Student: The site on this target, a domain of unknown function (DUF) based on an E. rectale gene description, mixes exposed aromatic and aliphatic side chains with charged ones. How does a small binder cover the greasy parts without stranding the charges?

The target is: MEKAVDFTRLEKNIIEVIQEEQIKLGYRSELIRLYYPITSLNRFFHTDAAEKEMSELLAEFSKKTVQTLGGVEISNKGERFCIAIPPSGVDYVHEHTNGSEFIASFIETIGKHGCTIDELLQQFHRYSDHVHVERTTHGEFDYLVYFEDGVPDDYRYCITDEGCHLIYHRFTPEDYEDFQL

The starting 73-residue minibinder is: MRGKIEIESEFGYAELYYYLDDEGLWVTVLMYAYPDKAFKDSKEIRKIAKELAKKFGVDDKYLSIDFIDREIF

Co-folded model of the target and the binder:
């Protein structure tokens, strides 16, 4: 029995990446290219597709999301896929979606000169009583922070403390686990 | 003052946008790095941003660096 592929997780991820960028750079009606390895796409879709099947799934994804993302264009080089969101999809995110209050507060806080890890952690605690904080030892970043119950989001925030400022990258839990840090 | 620097490295490609005002230097980086190299590229780009701040006479404590990962994983 063939199971229908759920496209909503990838659509949500794309919207959230665009929302994050718009908070940092402001809104511009321009094409955005996002790149995904096939392994991440298979995790979003719960599939084990090779390149050809993934291209077909992404073509279907584009059709199913035309009303939101505006008809994304798909290309790939090997197992690295490019999803190009047209200006109409970028406009849709700006005009019809609301970003998380947390991510907006987080970006505002970490962008201030002299922001400390304690000040940044206060933003997490304002939005949840269930915050995981871990000092890491592998040297790629210094702190792993996330909301233990997935509210307001389930991203893994990887924070580097460079003394005078903090830097972050965030990942889905599934992608974070694949890094084996 | 504002500007753009394109960065090519063995790990990928990045576009560094900067804006200088009376509060300091504001840097935003669009990263197109391969997934297994993202943290290494981040370190190299941070060095470039710190050199840019020094060129403009901006103390490191008035430098803000933010990354936008265009490679999603």
């Amino acid at each position: 029995m063939e199971k229908a592929v759920d496209f909503t997780r990838l659509e949500k991820n794309i919207i959230e990446v665009i929302q994050e960028e718009q908070i940092k750079l402001g809104y511009r009606s321009e094409l955005i290219r996002l790149y995904y390895p096939i392994t991440s796409l298979n995790r979003f879709f719960h599939t084990d597709a090779a390149e050809k099947e993934m291209s077909e799934l992404l073509a279907e994804f584009s059709k199913k999301t035309v009303q939101t993302l505006g008809g994304v264009e798909i290309s790939n080089k090997g197992e690295r896929f490019c999803i190009a969101i047209p200006p109409s999809g970028v406009d849709y995110v700006h005009e019809h979606t609301n970003g998380s209050e947390f991510i907006a507060s987080f970006i505002e806080t970490i962008g201030k000169h002299g922001c400390t890890i304690d000040e940044l952690l206060q933003q997490f605690h304002r939005y949840s009583d269930h915050v995981h904080v871990e000092r890491t030892t592998h040297g790629e970043f210094d702190y792993l922070v996330y909301f233990e119950d997935g509210v307001p989001d389930d991203y893994r925030y990887c924070i580097t403390d460079e003394g005078c400022h903090l830097i972050y990258h965030r990942f889905t839990p599934e992608d974070y686990e694949d890094f084996q840090l | 003052m504002r500007g753009k620097i394109e960065i090519e490295s063995e790990f990928g490609y990045a576009e560094l946008y900067y804006y200088l005002d009376d509060e300091g230097l504001w840097v935003t980086v669009l990263m197109y790095a391969y997934p297994d190299k993202a943290f290494k590229d981040s370190k190299e780009i941070r060095k470039i941003a710190k050199e840019l701040a020094k060129k403009f006479g901006v103390d490191d404590k008035y430098l803000s660096i933010d990354f936008i990962d265009r490679e999603i994983f």

Tutor: We can take that edit by edit, comparing each variant with the best design so far. Every structure and binding outcome here is computed, not measured.

Student: What would you expect the binder edits Ile68Phe and Asp69Tyr to do to binding?

Tutor: Probably weaken it. Ile68 rests against target Glu21, Lys24 and Leu25, and Asp69 hydrogen-bonds to target His169. The rings may be too bulky, but the variant has no reliable docked model to show it.

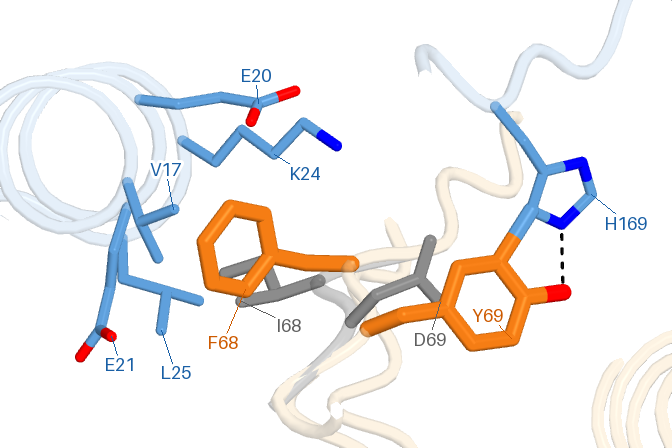
Ile68Phe and Asp69Tyr near target Glu21, Lys24, Leu25 and His169, with old side chains gray, new ones orange and target residues blue. In every panel, a dashed line is a polar contact in that particular model; the discussion ignores those that don't recur across predictions.

Student: What's the likely effect of Lys61Leu?

Tutor: Likely a large loss in binding. Lys61 lies against target Cys164. The variant cannot be placed reliably, so I can only suggest that this loop prefers a long, polar side chain.

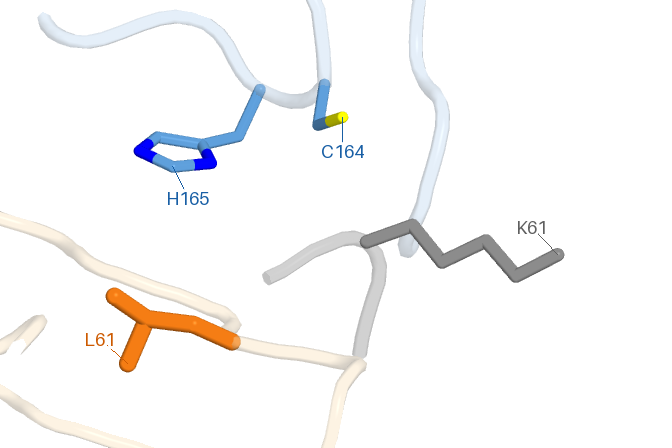
Lys61Leu, laid onto the earlier design's pose, near target Cys164 and His165.

Student: Would the variant with Tyr32Phe and Asp60Gly bind less well?

Tutor: Yes, much less well, the prediction says. Binder Tyr32 contacts target Tyr35, while Asp60 grazes target Cys164 and His165. The missing hydroxyl or a floppier loop could be responsible; the new binding mode is uncertain.

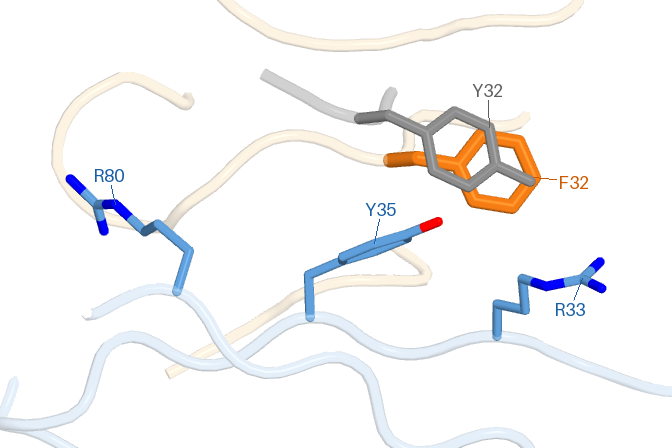
Tyr32Phe near target Arg33, Tyr35 and Arg80.

Student: Do Leu25Tyr and Arg70Gln leave binding intact?

Tutor: No, they are predicted to impair it. Binder Leu25 only brushes target His113, but Arg70 forms a salt bridge with target Glu21, which neutral glutamine cannot replace. That is a plausible cause, though no dependable pose emerges.

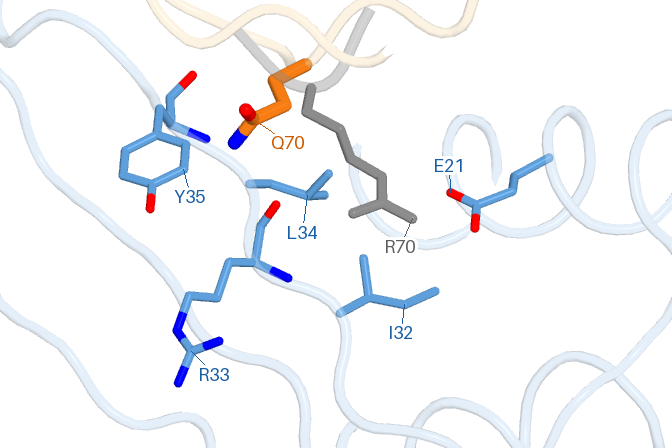
Arg70Gln, laid onto the earlier design's pose, near target Glu21, Ile32 and Tyr35.

Student: Is the Leu63His variant going to bind worse?

Tutor: Yes, far worse in the model, with no settled placement. Leu63 hardly reaches target His113 and His165, so its contacts don't explain the loss.

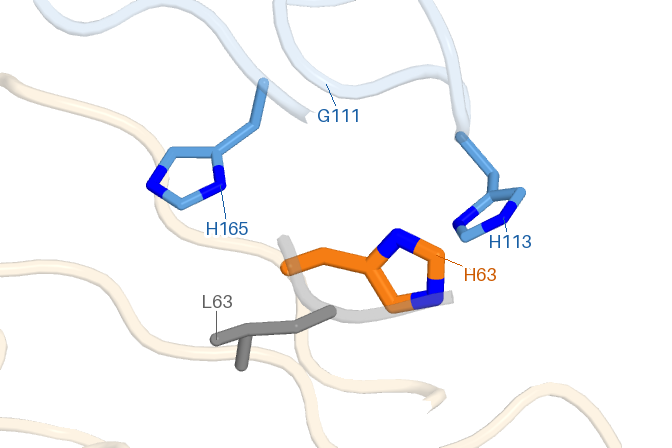
Leu63His near target Gly111, His113 and His165.

Student: Is Phe73Ile worse at binding than the best design so far?

Tutor: Yes, predicted to be worse. Phe73 lies against target Pro37, Phe171 and Asp175. Isoleucine may cover that patch less well, although its position is unresolved.

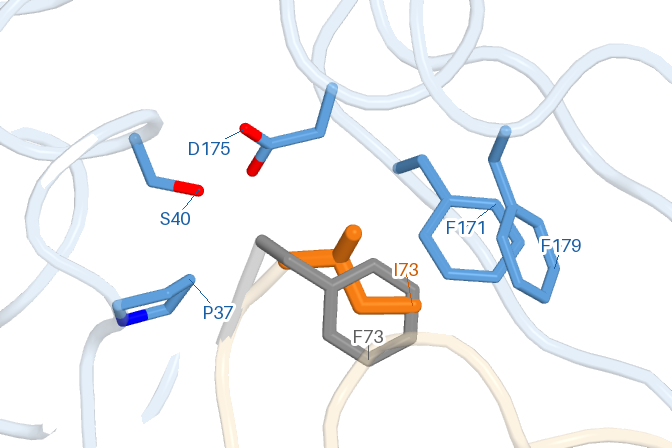
Phe73Ile near target Pro37, Phe171 and Asp175.

Student: What would you expect from Lys50Pro with Phe73Glu?

Tutor: Probably weaker binding. Proline removes Lys50's salt bridge to target Glu162 and may disrupt the binder's helix, while glutamate replaces a ring that sat beside acidic target Asp175. Without a trustworthy pose, either could matter.

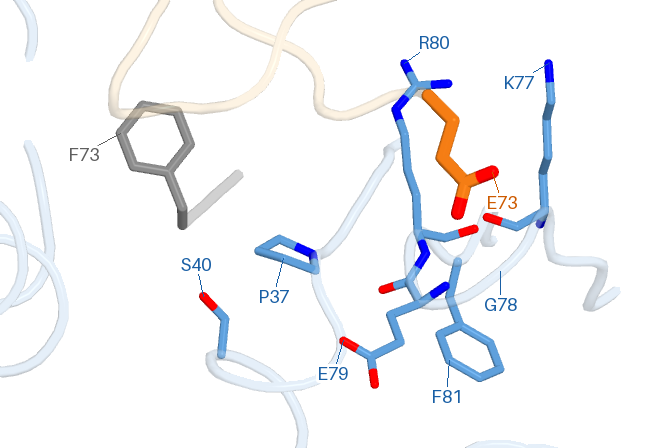
Phe73Glu, laid onto the earlier design's pose, near target Pro37, Ser40 and Arg80.

Student: What's the likely effect of Leu63Gln?

Tutor: Likely a loss, milder than with histidine, and again the docking is uncertain. Both replacements are more polar, so perhaps leucine supports the binder's own fold.

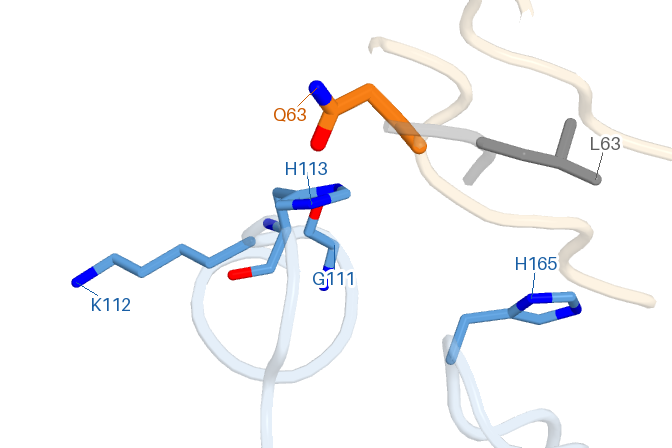
Leu63Gln near target Gly111, His113 and His165.

Student: Would Glu23Ser with Asp60Val bind less well?

Tutor: Yes, much less well, as modelled. Glu23 hydrogen-bonds to target His113 through its backbone, which serine retains, and Asp60 only skims the target. With no reliable new pose, the cause is unclear.

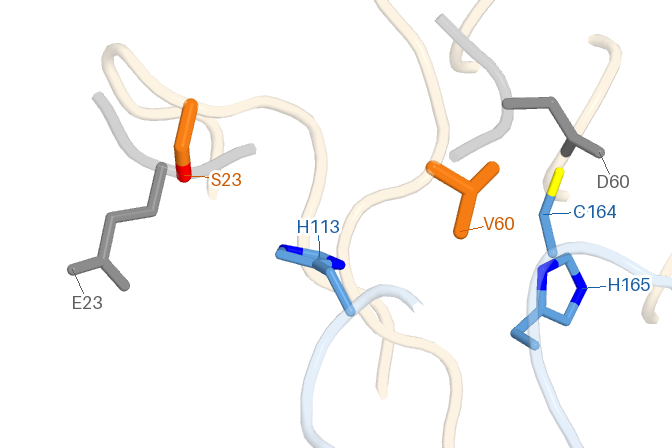
Glu23Ser and Asp60Val, laid onto the earlier design's pose, near target His113, Cys164 and His165.

Student: Do Asp60Glu and Ile65Leu leave binding intact?

Tutor: Yes, essentially untouched in the prediction. The longer Glu60 settles against target Cys164, Leu65 stays peripheral near target His165, and binder Phe73 loses target Pro37. Both edits preserve side-chain character, which may explain the tolerance. We still hold the starting design.

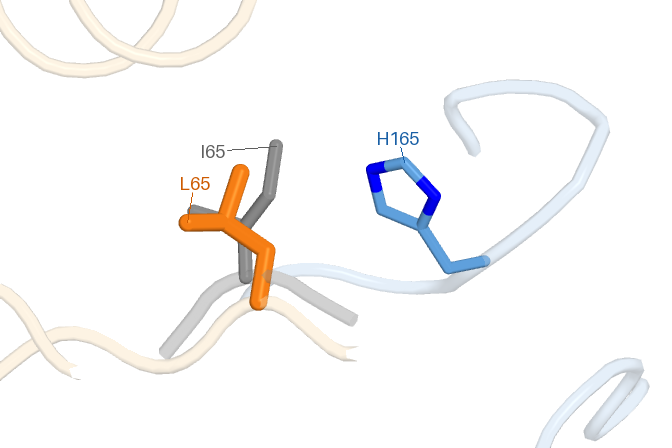
Ile65Leu near target His165.

Student: Is Glu71Gly going to bind worse?

Tutor: No, better, according to the prediction. Glu71 contacted target Tyr35 and formed a salt bridge with target Arg80; glycine merely brushes that tyrosine. Binder Met31 now reaches target His169 and Arg70 reaches target Leu34, while binder Ile72 and Phe73 lose target Val17 and Pro37, respectively. Perhaps a flexible loop lets the binder reseat itself. This edit carries forward.

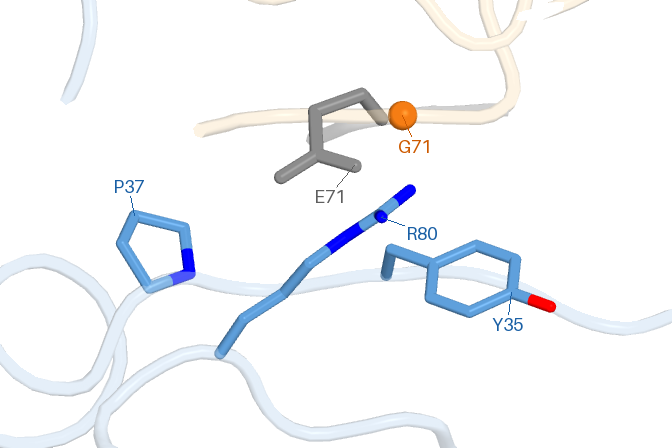
Glu71Gly near target Tyr35, Pro37 and Arg80.

Student: Is Leu63Ser with Ser64Phe worse than this new best design so far?

Tutor: Yes, far worse by prediction, and not reliably docked. Here Leu63's backbone hydrogen-bonds to target His165, and Ser64 skims target Gly111 and His113. Another polar residue at 63 fits the earlier losses, but phenylalanine could also crowd the site.

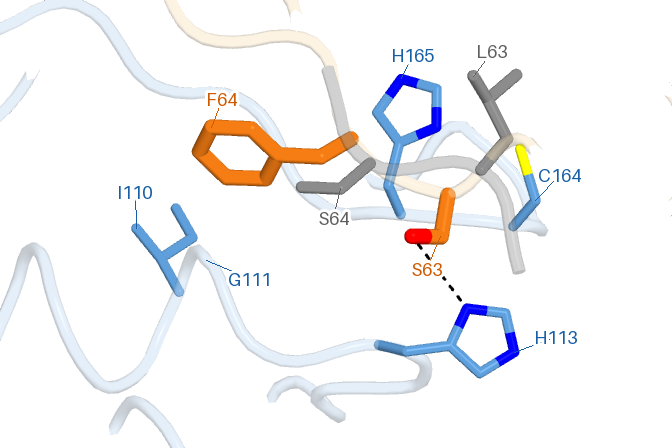
Leu63Ser and Ser64Phe near target Gly111, His113 and His165.

Student: What would you expect Phe39Leu and Phe73Arg to do?

Tutor: Probably strengthen binding greatly. Leu39 keeps the ring's contacts with target Glu140, Phe141, His169 and Phe171, dropping Cys158. Binder Ala38 and Ser42 now reach target Phe171 and His169, respectively, so the smaller side chain may let the helix sit closer. Phe73 had no stable partner after Glu71Gly, and arginine lightly touches target Val17, Glu20 and Asp175, perhaps suiting those acids. Both carry forward, sharing the credit.

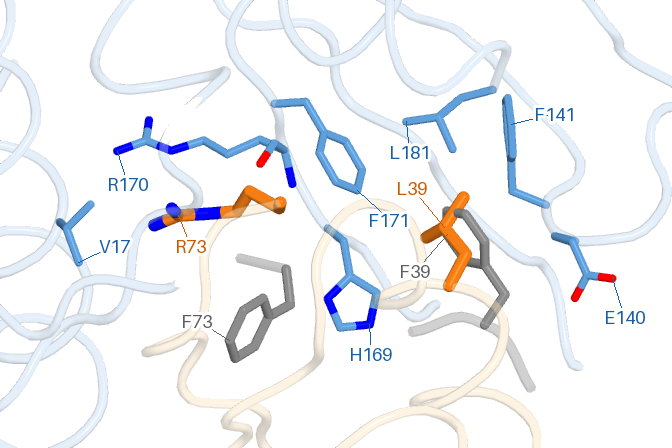
Phe39Leu and Phe73Arg near target Val17, Glu140, Phe141, His169 and Phe171.

Student: What's the likely effect of Tyr34Phe with Arg46Leu?

Tutor: Likely no real change. Phe34 still leans on target Arg80. Leu46 keeps contact with target Glu162 and Ile167 and adds His165, but binder positions 46 and 50 both lose their salt bridges to Glu162. New packing may offset lost charge pairing. Neither edit is kept.

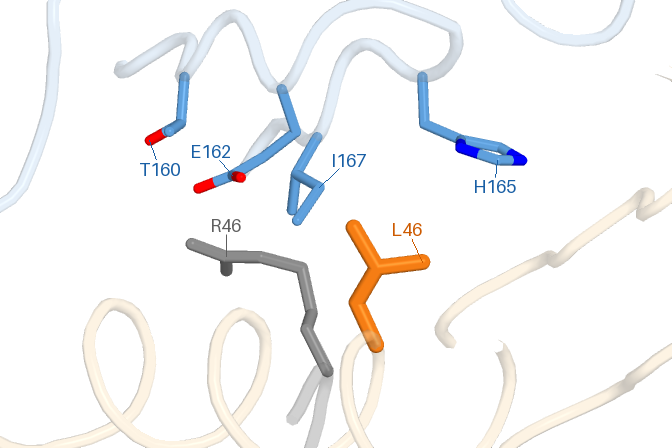
Arg46Leu near target Glu162, His165 and Ile167.

Student: Would Ile65Leu with Arg70Ile bind less well?

Tutor: Yes, it is expected to bind much less well. Leu65 fits more snugly against target Ile167. Ile70 keeps target Leu34 but loses the salt bridge to Glu21, the contact with Ile32 and the backbone hydrogen bond to Tyr35, all on the target. Since Ile65Leu was tolerated in an earlier pairing, I suspect position 70.

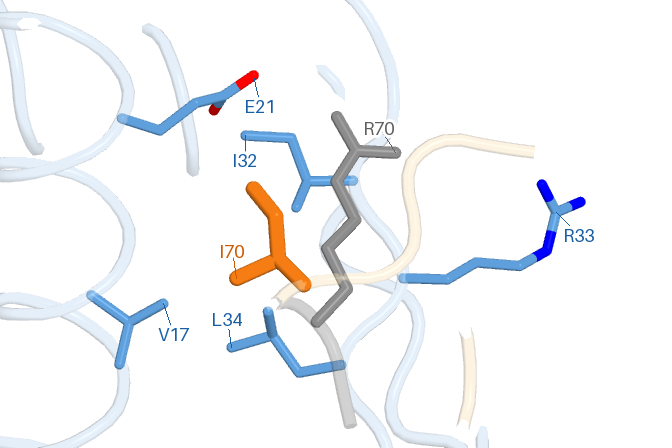
Arg70Ile near target Glu21, Ile32 and Leu34.

Student: Do Pro35Tyr and Asp66Trp leave binding intact?

Tutor: Yes, and they are predicted to improve it. Pro35 touched only target Pro37; tyrosine adds target Thr39 and Phe179 and hydrogen-bonds to target Arg43 and Asp178. Trp66 keeps aspartate's contact with target Lys24 and extends over target Ile107, Ile110 and Gly111. Both rings appear to cover unused hydrophobic surface, though their contributions cannot be separated. Both carry forward.

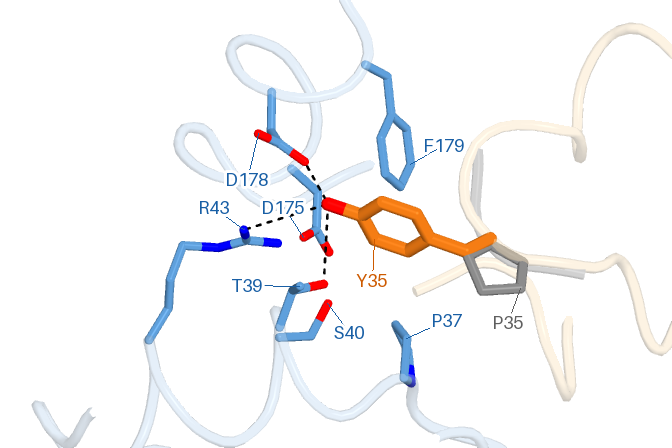
Pro35Tyr near target Pro37, Thr39, Arg43, Asp178 and Phe179.

Student: Is Met31Lys with Leu39Met going to bind worse?

Tutor: Yes, far worse in the model. Lys31 largely gives up methionine's contact with target His169. Met39 trades target Glu140 for Cys158, binder Ala38 loses target Phe171, and binder Tyr35 loses its hydrogen bond to target Asp178. A charge at 31 or a poorer fit at 39 could be the cause.

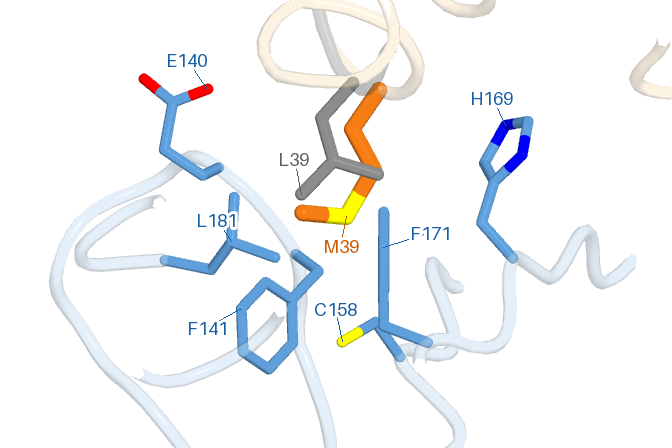
Leu39Met near target Glu140, Phe141, Cys158, His169 and Phe171.

Student: Is Ala38Ser with Arg70Ala worse than the best design so far?

Tutor: Yes, predicted to be far worse, with no convincing pose. Serine puts a hydroxyl where Ala38 meets target Phe171, and alanine cannot keep Arg70's salt bridge to target Glu21. Either might hurt.

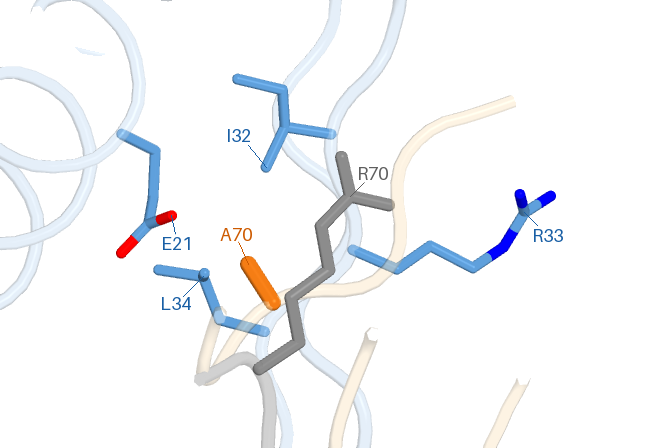
Arg70Ala near target Glu21, Ile32 and Leu34.

Student: Which design comes out best overall?

Tutor: The one with Pro35Tyr, Phe39Leu, Asp66Trp, Glu71Gly and Phe73Arg. It is predicted to bind far better than the start, with a confidently modelled interface.

Its sequence is: MRGKIEIESEFGYAELYYYLDDEGLWVTVLMYAYYDKALKDSKEIRKIAKELAKKFGVDDKYLSIWFIDRGIR

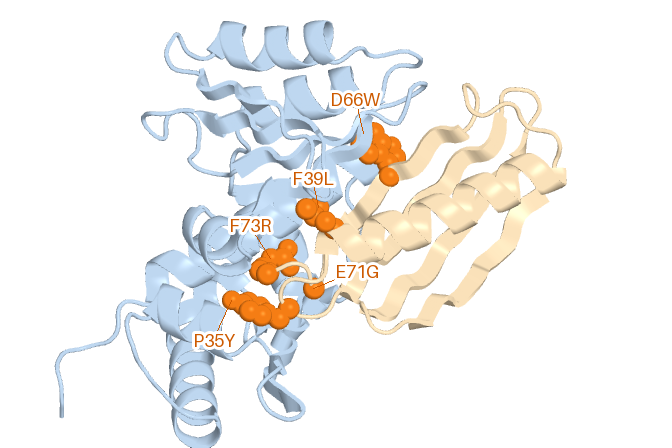
The final complex, with the target pale blue, the binder pale orange and side chains that differ from the start as orange spheres.

Student: So what does this target want from a binder?

Tutor: The predictions favor hydrophobic coverage with well-placed polar partners. Binder Met31, Ala38 and Leu39 supply nonpolar side chains for the target patch around Phe141, His169 and Phe171. Tryptophan at 66 covers target Ile107 and Ile110, while tyrosine at 35 offers both a ring and a hydroxyl near target Phe179, Arg43 and Asp178. Glycine suits 71, and arginine fits alongside it at 73.

They also favor keeping binder Arg70 opposite target Glu21: every variant replacing it fares worse, though each carries another edit. The salt bridges to target Arg80 and Glu162 look more expendable. Avoid polar replacements for binder Leu63, leucine at 61, and aromatic rings at 68 and 69 together, and be wary of losing the acid at 60.